Mutating a minibinder against an EfeO-type cupredoxin-like protein

The target is an EfeO-type cupredoxin-like domain-containing protein from a Chloroflexota bacterium.

Target sequence: MARRWTIRIAACLALFTLTACADGAQPERTPRPNEVQIFEPAGQPDRWTYTPNTLSVAAGTTVTFVNHGKEFHTVTSDDPGRLFDISLDTNKTATFTFAKVGMFAYHCGVHAQMTGVIRVCDGACG

Starting minibinder sequence: NSSLSSHFSGAGSFVMKQAEEMIQNGASKEEIKEFLKQKFESAKSKVRKRLEELKAEGDEDNKEAIERLEQLLENLDKEEKEALELIEKLQ

In silico complex, binder last:
Amino acid sequence: MARRWTIRIAACLALFTLTACADGAQPERTPRPNEVQIFEPAGQPDRWTYTPNTLSVAAGTTVTFVNHGKEFHTVTSDDPGRLFDISLDTNKTATFTFAKVGMFAYHCGVHAQMTGVIRVCDGACG
Amino acid sequence: NSSLSSHFSGAGSFVMKQAEEMIQNGASKEEIKEFLKQKFESAKSKVRKRLEELKAEGDEDNKEAIERLEQLLENLDKEEKEALELIEKLQ
């Protein structure tokens, strides 16, 4: 498959000559403010996660979850009341508005070790 | 073979890492199988729910997403069977 020879150009760490860090061609992205992205380097499921892993926002902020990856994910609340359970399709975004101050842990319902936290502050996070 | 999770990719890899810790903590084979069944069914339920939603929309732009979810569901079924077999063979 052409994917293998294309990926061998991908850079890892500080040395880019022959290193391939991510099979499957998902570029690493810097999240925008109030944005969480899926990070799923190909062939490395133990590195799959949400980035940033902890996002701090003010109460009332709408957070955008972005999936630029190749796999289906969810954003599922760890709270027993299931405060949110959001499908996050490949190449799609989804949003949720965090109205209450607190720490809101979540995970992927398909890839259960993928976890993250939204820290909701009273006013600006400081 | 020191890692059960190395036999899997994606969702199965995550679930089997948890199963390995359960083994190290002395969980019974029955407890581990019940854990695996619950975790795989939970994942499949998420996939089925999304698949039903996309099919109900009837939008042709969802065709690729539907195909990916159908393949994911098939892979989850396969990984569940393989995981249960691996645990059954442990003694």

All structures and binding effects described here came from computational predictions, not from measurements.

The first step changed the binder's Lys17 to Gln, Leu69 to Met and Leu72 to Met. Lys17, in helix 2, had grazed the target's Asp46 and Gln113, while both leucines, in helix 4, lay against the target's Phe72. Predicted binding was reduced. Gln17 kept the faint contacts, both methionines stayed on the ring, and Met72 also reached the target's Val110. The contacts did not explain the loss, and the starting sequence remained the working design.

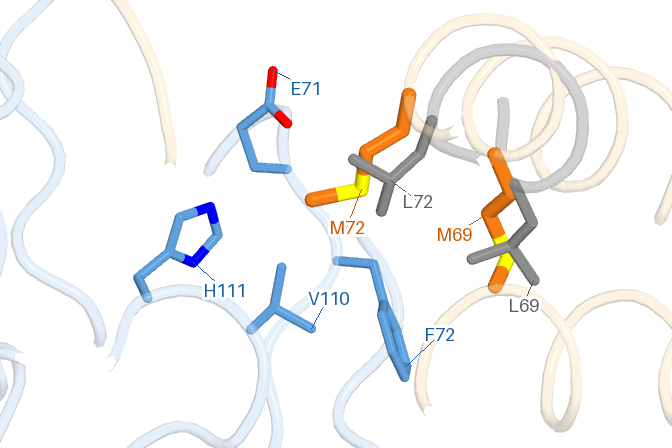
Leu69 to Met and Leu72 to Met near the target's Phe72 and Val110, with old side chains in gray, new ones in orange and target residues in blue. The close-ups each come from a single predicted structure, whose polar contacts are dashed; the discussion ignores those that don't recur across predictions.

The second step combined Ala11 to Leu with Arg50 to Ser. Ala11, in helix 2, had rested on the target's Val110. Arg50, in helix 3, had lain against the target's Phe72 and Ser87 and formed a salt bridge with its Asp89. Predicted binding fell sharply, and the binder could no longer be placed reliably. Serine has neither arginine's reach nor its charge, and leucine may have crowded the alanine's site. Neither mutation was kept.

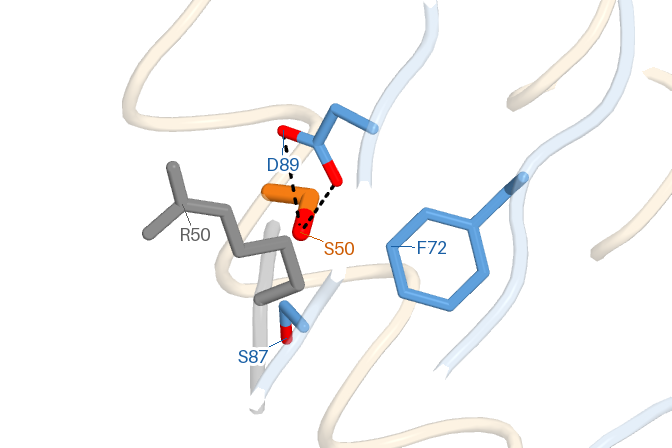
Arg50 to Ser beside the target's Phe72, Ser87 and Asp89.

Next came Ala11 to Met, Lys46 to Pro and Glu53 to Arg. Ala11 had touched the target's Val110. In helix 3, Glu53 had brushed the target's Ser87, and Lys46 had met the target's Thr74 and Gly109, pairing with Asp85 but lying near the positive Arg82. Predicted binding was greatly reduced, and the set was discarded. No dependable complex emerged. Proline tends to break helices, which made it a likely culprit, though the other mutations could have contributed.

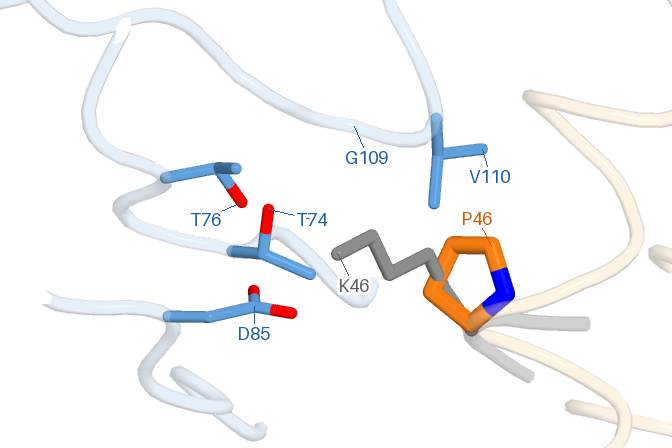
Lys46 to Pro near the target's Thr74, Asp85 and Gly109.

The fourth step changed only Arg50 to Asn, replacing the side chain that spanned the target's Phe72, Ser87 and Asp89. Predicted binding dropped steeply, and the binder's position became uncertain. This time the loss could be assigned to one position. Short, neutral asparagine probably could neither cover the aromatic ring nor replace the salt bridge, so arginine stayed.

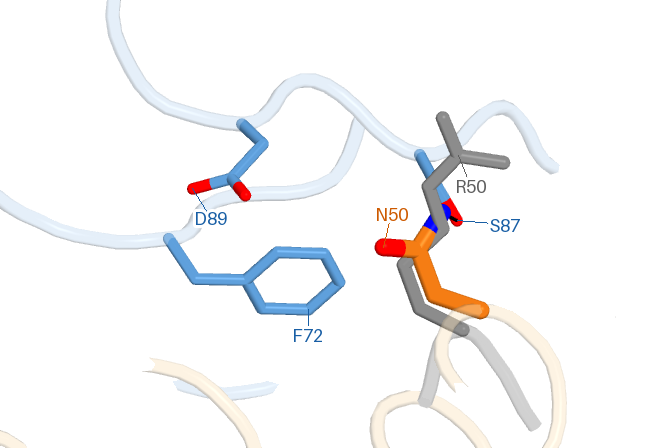
Arg50 to Asn with the target's Phe72, Ser87 and Asp89.

Lys17 to Thr was then paired with Arg50 to Leu. The lysine had only skimmed the target's Asp46 and Gln113, whereas the arginine had engaged its Phe72 and Asp89. The result was another large reduction in predicted binding, with no trustworthy placement, and both were rejected. Leucine can sit against an aromatic ring but offers nothing to a carboxylate, which suggested that hydrophobic contact was not enough here, although Thr17 was not tested separately.

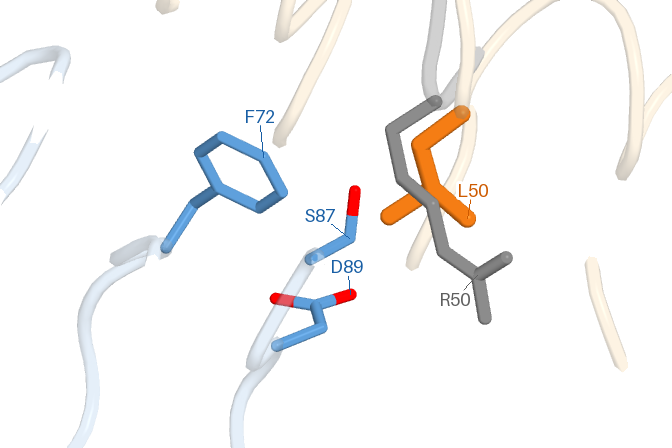
Arg50 to Leu facing the target's Phe72, Ser87 and Asp89.

The sixth step made Ala11 to Gly and Leu54 to Lys. Ala11 had sat on the target's Val110, and Leu54, in helix 3, had just reached the target's Asp89. Predicted binding was strongly reduced, so the pair was dropped. Lys54 formed a salt bridge with Asp89 and the binder's Phe14 gained contact with the target's Asp46, but Gly11 only grazed the target's Val110 and His111. Losing the methyl group may have loosened both the fit and the helix. A new salt bridge was no guarantee of a gain.

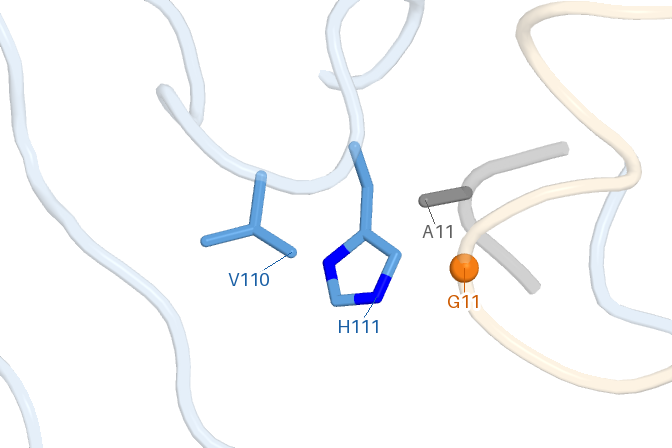
Ala11 to Gly next to the target's Val110 and His111.

Gln18 to His and Arg68 to His followed, in helices 2 and 4. The old side chains had made marginal contact with the target's Gln113 and Lys70, respectively. Predicted binding was essentially unchanged. His18 had no lasting partner, while His68 settled against the target's Glu71. These peripheral positions seemed fairly tolerant, but the working design stayed as it was.

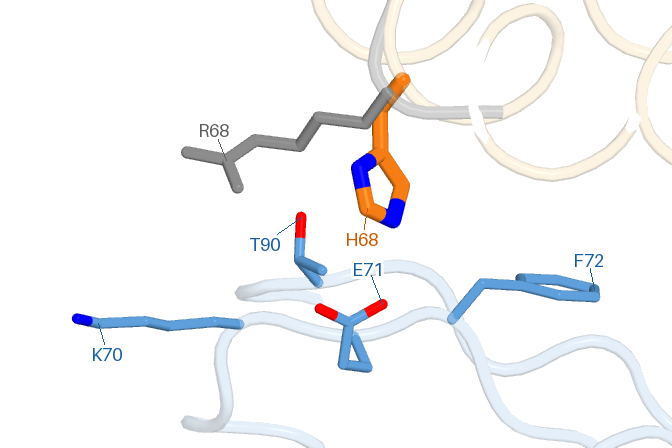
Arg68 to His near the target's Lys70, Glu71 and Phe72.

The eighth step introduced Val15 to Phe, Leu69 to Met and Leu72 to Phe. Val15, in helix 2, had made no consistent contact, and the two leucines had leaned on the target's Phe72. Predicted binding was reduced severely, and no reliable arrangement was found. Two added aromatic rings may have been too bulky for the interface or the binder's own core. All three mutations were set aside.

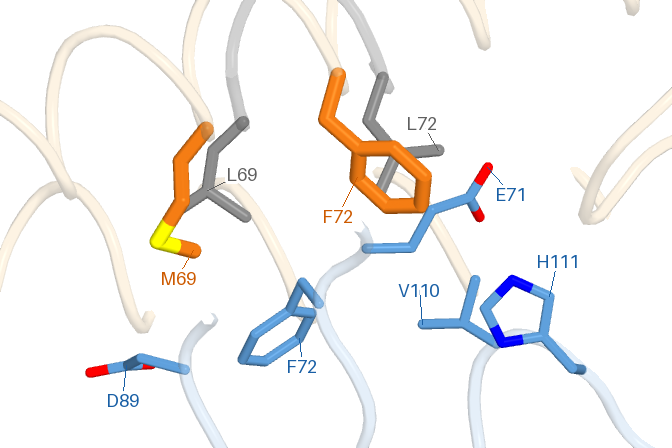
Leu72 to Phe and Leu69 to Met around the target's Phe72, Val110 and His111.

Lys17 to Glu was next tried with Leu72 to Met. Lys17 had been at the fringe of the target's Asp46 and Gln113, and Leu72 against the target's Phe72. Predicted binding stayed about the same, and neither was adopted. Glu17 brushed Asp46, Met72 spread across the target's Glu71, Phe72 and Val110, and the binder's Val47 also reached Val110. Since Met72 was tolerated here, the first step's loss may have come from Met69 or Gln17.

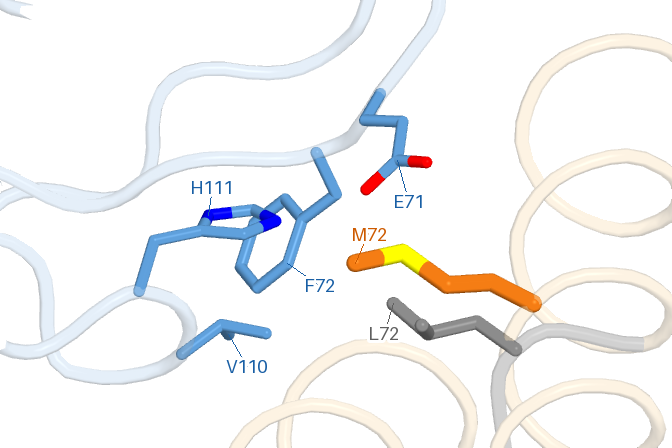
Leu72 to Met beside the target's Glu71, Phe72 and Val110.

The tenth step changed Arg50 to Lys and Leu69 to Trp. Both old residues had touched the target's Phe72, with Arg50 also bound to its Asp89. A large drop in predicted binding followed, leaving the complex poorly defined, and the pair was rejected. Lysine keeps the charge but lacks the flat guanidinium group that suits both rings and carboxylates. Tryptophan's bulk was an equally plausible cause.

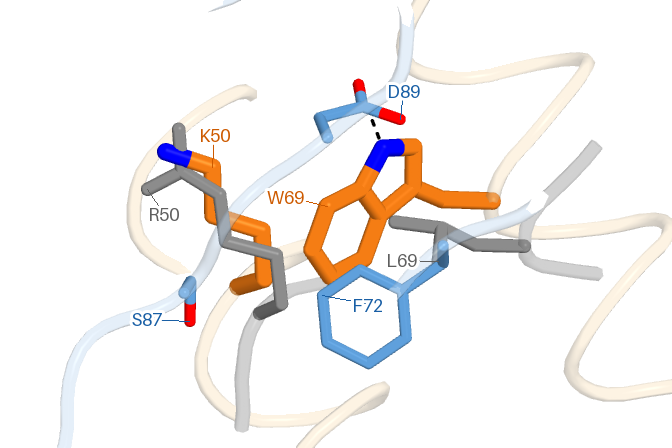
Leu69 to Trp and Arg50 to Lys near the target's Phe72, Ser87 and Asp89.

Lys46 to Val was then tested alone. The lysine had touched the target's Thr74 and Gly109, lying between an attractive Asp85 and a repulsive Arg82. Predicted binding improved, and this became the working design. Val46 nestled against the target's Phe72, Gly109 and Val110. Elsewhere, the binder's Arg68 gained a hydrogen bond to the backbone of the target's Lys70, and the binder's Ser13 left the target's Pro45. A compact nonpolar fit, free of the repulsion, was apparently worth more than the salt bridge.

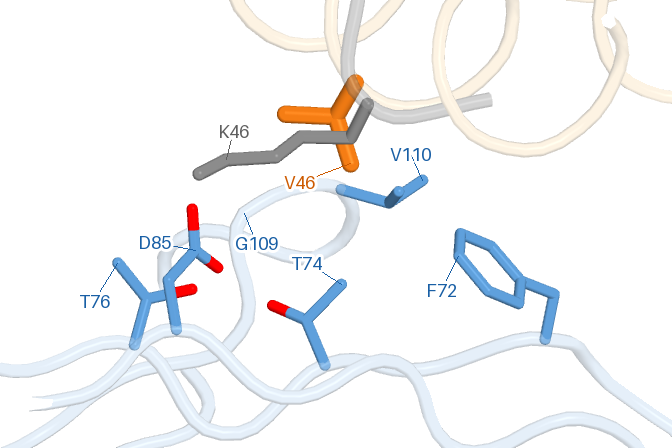
Lys46 to Val among the target's Phe72, Asp85, Gly109 and Val110.

The twelfth step changed Leu54 to Glu, where the leucine had lightly touched the target's Asp89. This reduced predicted binding, and leucine was retained. Glu54 found no stable partner. The binder's Ser13 returned to the target's Pro45, but Arg50 lost its salt bridge and Arg68 its hydrogen bond. The added negative charge may have repelled Asp89 or drawn Arg50 away from it.

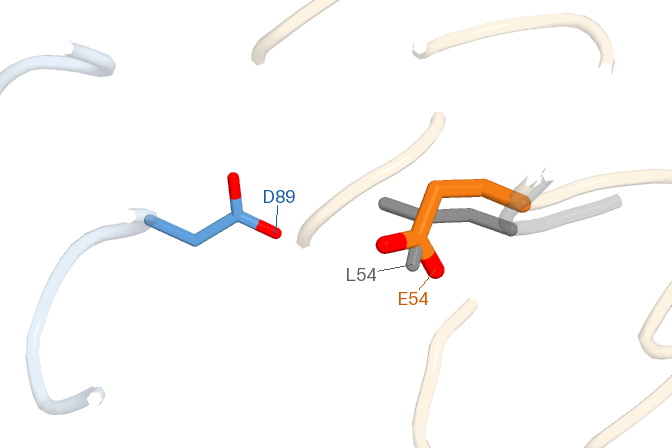
Leu54 to Glu near the target's Asp89.

Val46 to Met came next, replacing the side chain set against the target's Phe72, Gly109 and Val110. Predicted binding was much reduced. Met46 kept Gly109 but traded the other partners for the target's Thr76, and the binder's Arg68 lost its hydrogen bond. Being nonpolar was evidently insufficient: methionine, long like the original lysine, seemed to overshoot the patch. Valine stayed.

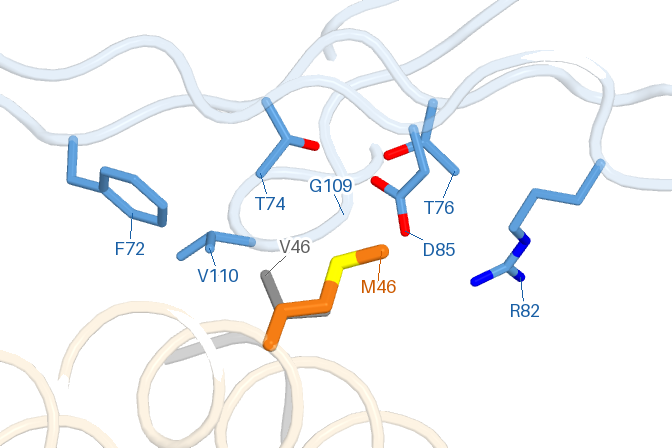
Val46 to Met with the target's Phe72, Thr76, Gly109 and Val110.

The fourteenth step made Ser9 to Gln, in the loop before helix 2, and Val15 to Leu. Neither old residue had been in regular contact with the target. Predicted binding was improved, and both joined the working design. Gln9 grazed the target's Gly43 and Pro45, while Leu15 still had no firm partner. The binder's Ser13 regained the target's Pro45, and the backbone of its Phe14 hydrogen-bonded to the target's Asp46, although Ala11 eased off the target's Val110. The pair may have worked indirectly by reseating helix 2.

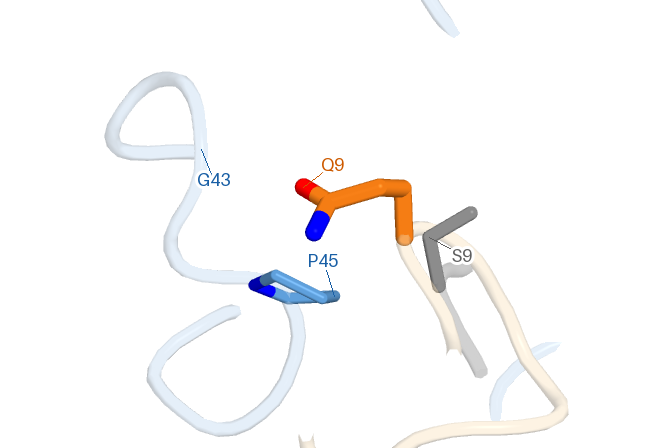
Ser9 to Gln beside the target's Gly43 and Pro45.

Leu76 to His was then made in helix 4, where the leucine had skimmed the target's Val110. Predicted binding declined, and the mutation was not kept. His76 touched Val110 just as lightly, while the binder's Phe14 and Arg68 lost their hydrogen bonds to the target. In this setting, the polar ring seemed to disturb the fit without finding a partner of its own.

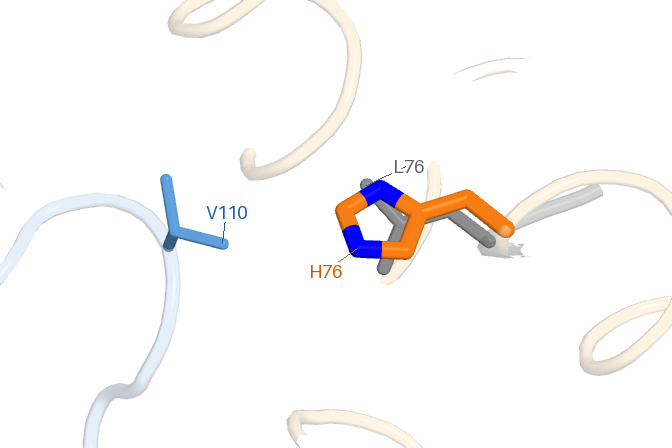
Leu76 to His next to the target's Val110.

The sixteenth step combined Ala11 to Ser, Ser13 to Ala and Ala43 to Leu. Ala11 had brushed the target's Val110 and His111, Ser13 had touched the target's Pro45 and hydrogen-bonded to its Asp46, and Ala43, in helix 3, had rested on Val110. Predicted binding was heavily reduced, and the set was discarded. Ser11 hydrogen-bonded to the Val110 backbone and Leu43 stayed on that residue, but Ala13 lost contact and the binder's Phe14 lost its bond to Asp46. A weaker hold around Asp46 was one possible cause.

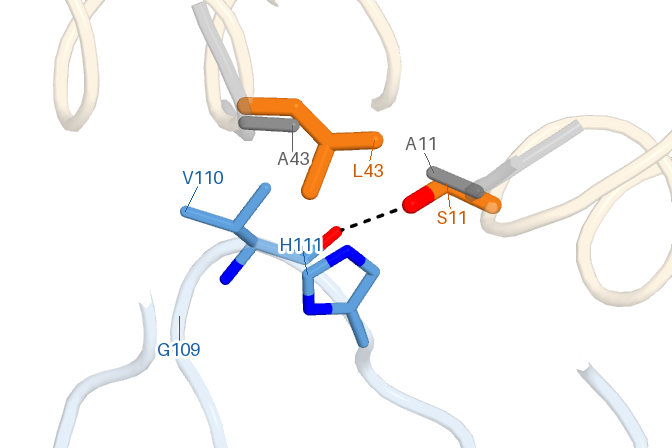
Ala43 to Leu and Ala11 to Ser around the target's Gly109, Val110 and His111.

Leu54 to Asn was next paired with Leu72 to Tyr. The leucines had lain at the edge of the target's Asp89 and against its Phe72, respectively. Predicted binding fell a long way, so both leucines stayed. Asn54 had no partner, and Tyr72 left Phe72 for the target's Glu71 and Val110, hydrogen-bonding to its His111. The binder's Ser13 and Phe14 lost their bonds to the target's Asp46, and Phe14 slipped off the target's Ala112. The larger ring may have displaced the binder.

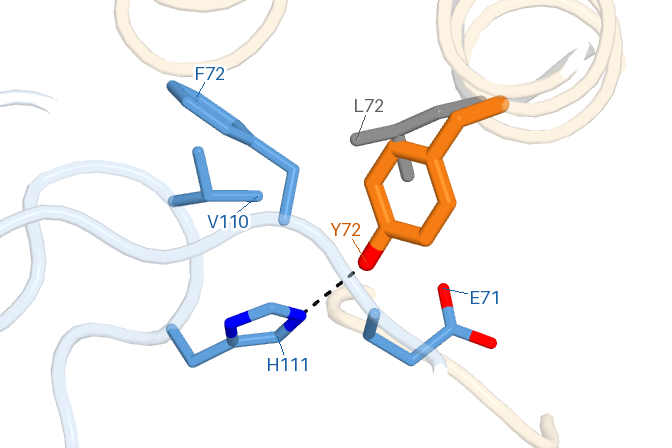
Leu72 to Tyr among the target's Glu71, Phe72, Val110 and His111.

The eighteenth step brought together Ala43 to Leu, Leu76 to His and Glu80 to Gln. Ala43 had rested on the target's Val110, Leu76 had grazed it, and Glu80, in helix 4, had lacked a consistent partner. Predicted binding improved, and all three were kept. Leu43 covered the target's Val110 and Ala112, His76 hydrogen-bonded to the Val110 backbone, and Gln80 stayed off the interface. The backbone of the binder's Gly10 took over bonding to the target's Asp46 from Ser13 and Phe14, while Ala11 settled on the target's His111 and Ala112. His76 alone had been unfavorable, so its new neighbors may have positioned it better, though no single mutation could be credited.

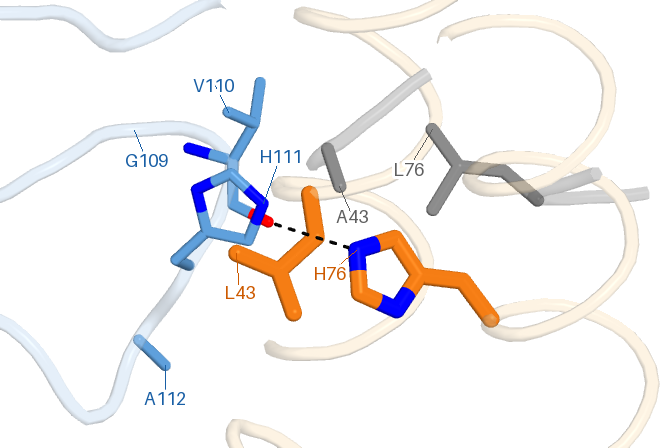
Ala43 to Leu and Leu76 to His around the target's Val110, His111 and Ala112.

This was the best design overall, with a confidently modelled interface and predicted binding far better than at the start. It carried Ser9 to Gln, Val15 to Leu, Ala43 to Leu, Lys46 to Val, Leu76 to His and Glu80 to Gln.

Final sequence: NSSLSSHFQGAGSFLMKQAEEMIQNGASKEEIKEFLKQKFESLKSVVRKRLEELKAEGDEDNKEAIERLEQLLENHDKEQKEALELIEKLQ

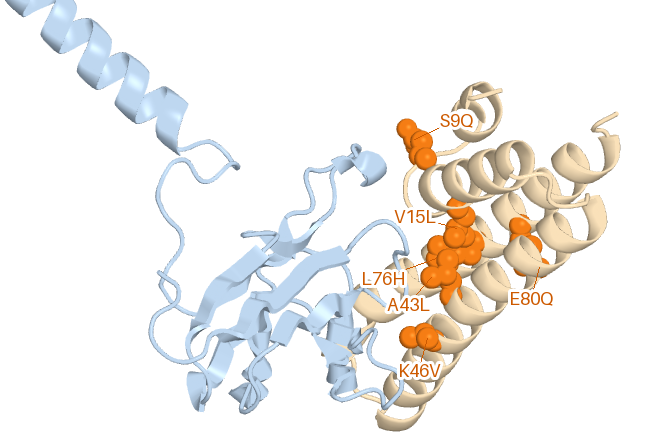
The final complex, with the target in pale blue, the binder in pale orange and side chains that differ from the start as orange spheres.

For this target, the predictions favored a close, mostly nonpolar fit around its Gly109 to Gln113 loop. The binder supplied this with Ala11, Phe14, Leu15, Leu43, Val47, Leu72 and a compact valine at position 46, while its Leu69 and Arg50 covered the target's Phe72. The clearest polar requirement was arginine at binder position 50, paired with the target's Asp89. Further polar contacts in the final model joined the binder's His76 to the target's Val110 backbone, its Gly10 backbone to the target's Asp46, and its Arg68 to the target's Glu71.

The predictions argued against replacing the binder's Arg50, placing a long side chain at position 46 or adding a negative charge at position 54. Designs with aromatic rings at binder positions 69 or 72, or any tested substitute for Ala11, also fared poorly, though always alongside other mutations. New hydrogen bonds and salt bridges appeared worthwhile only when the surrounding fit supported them.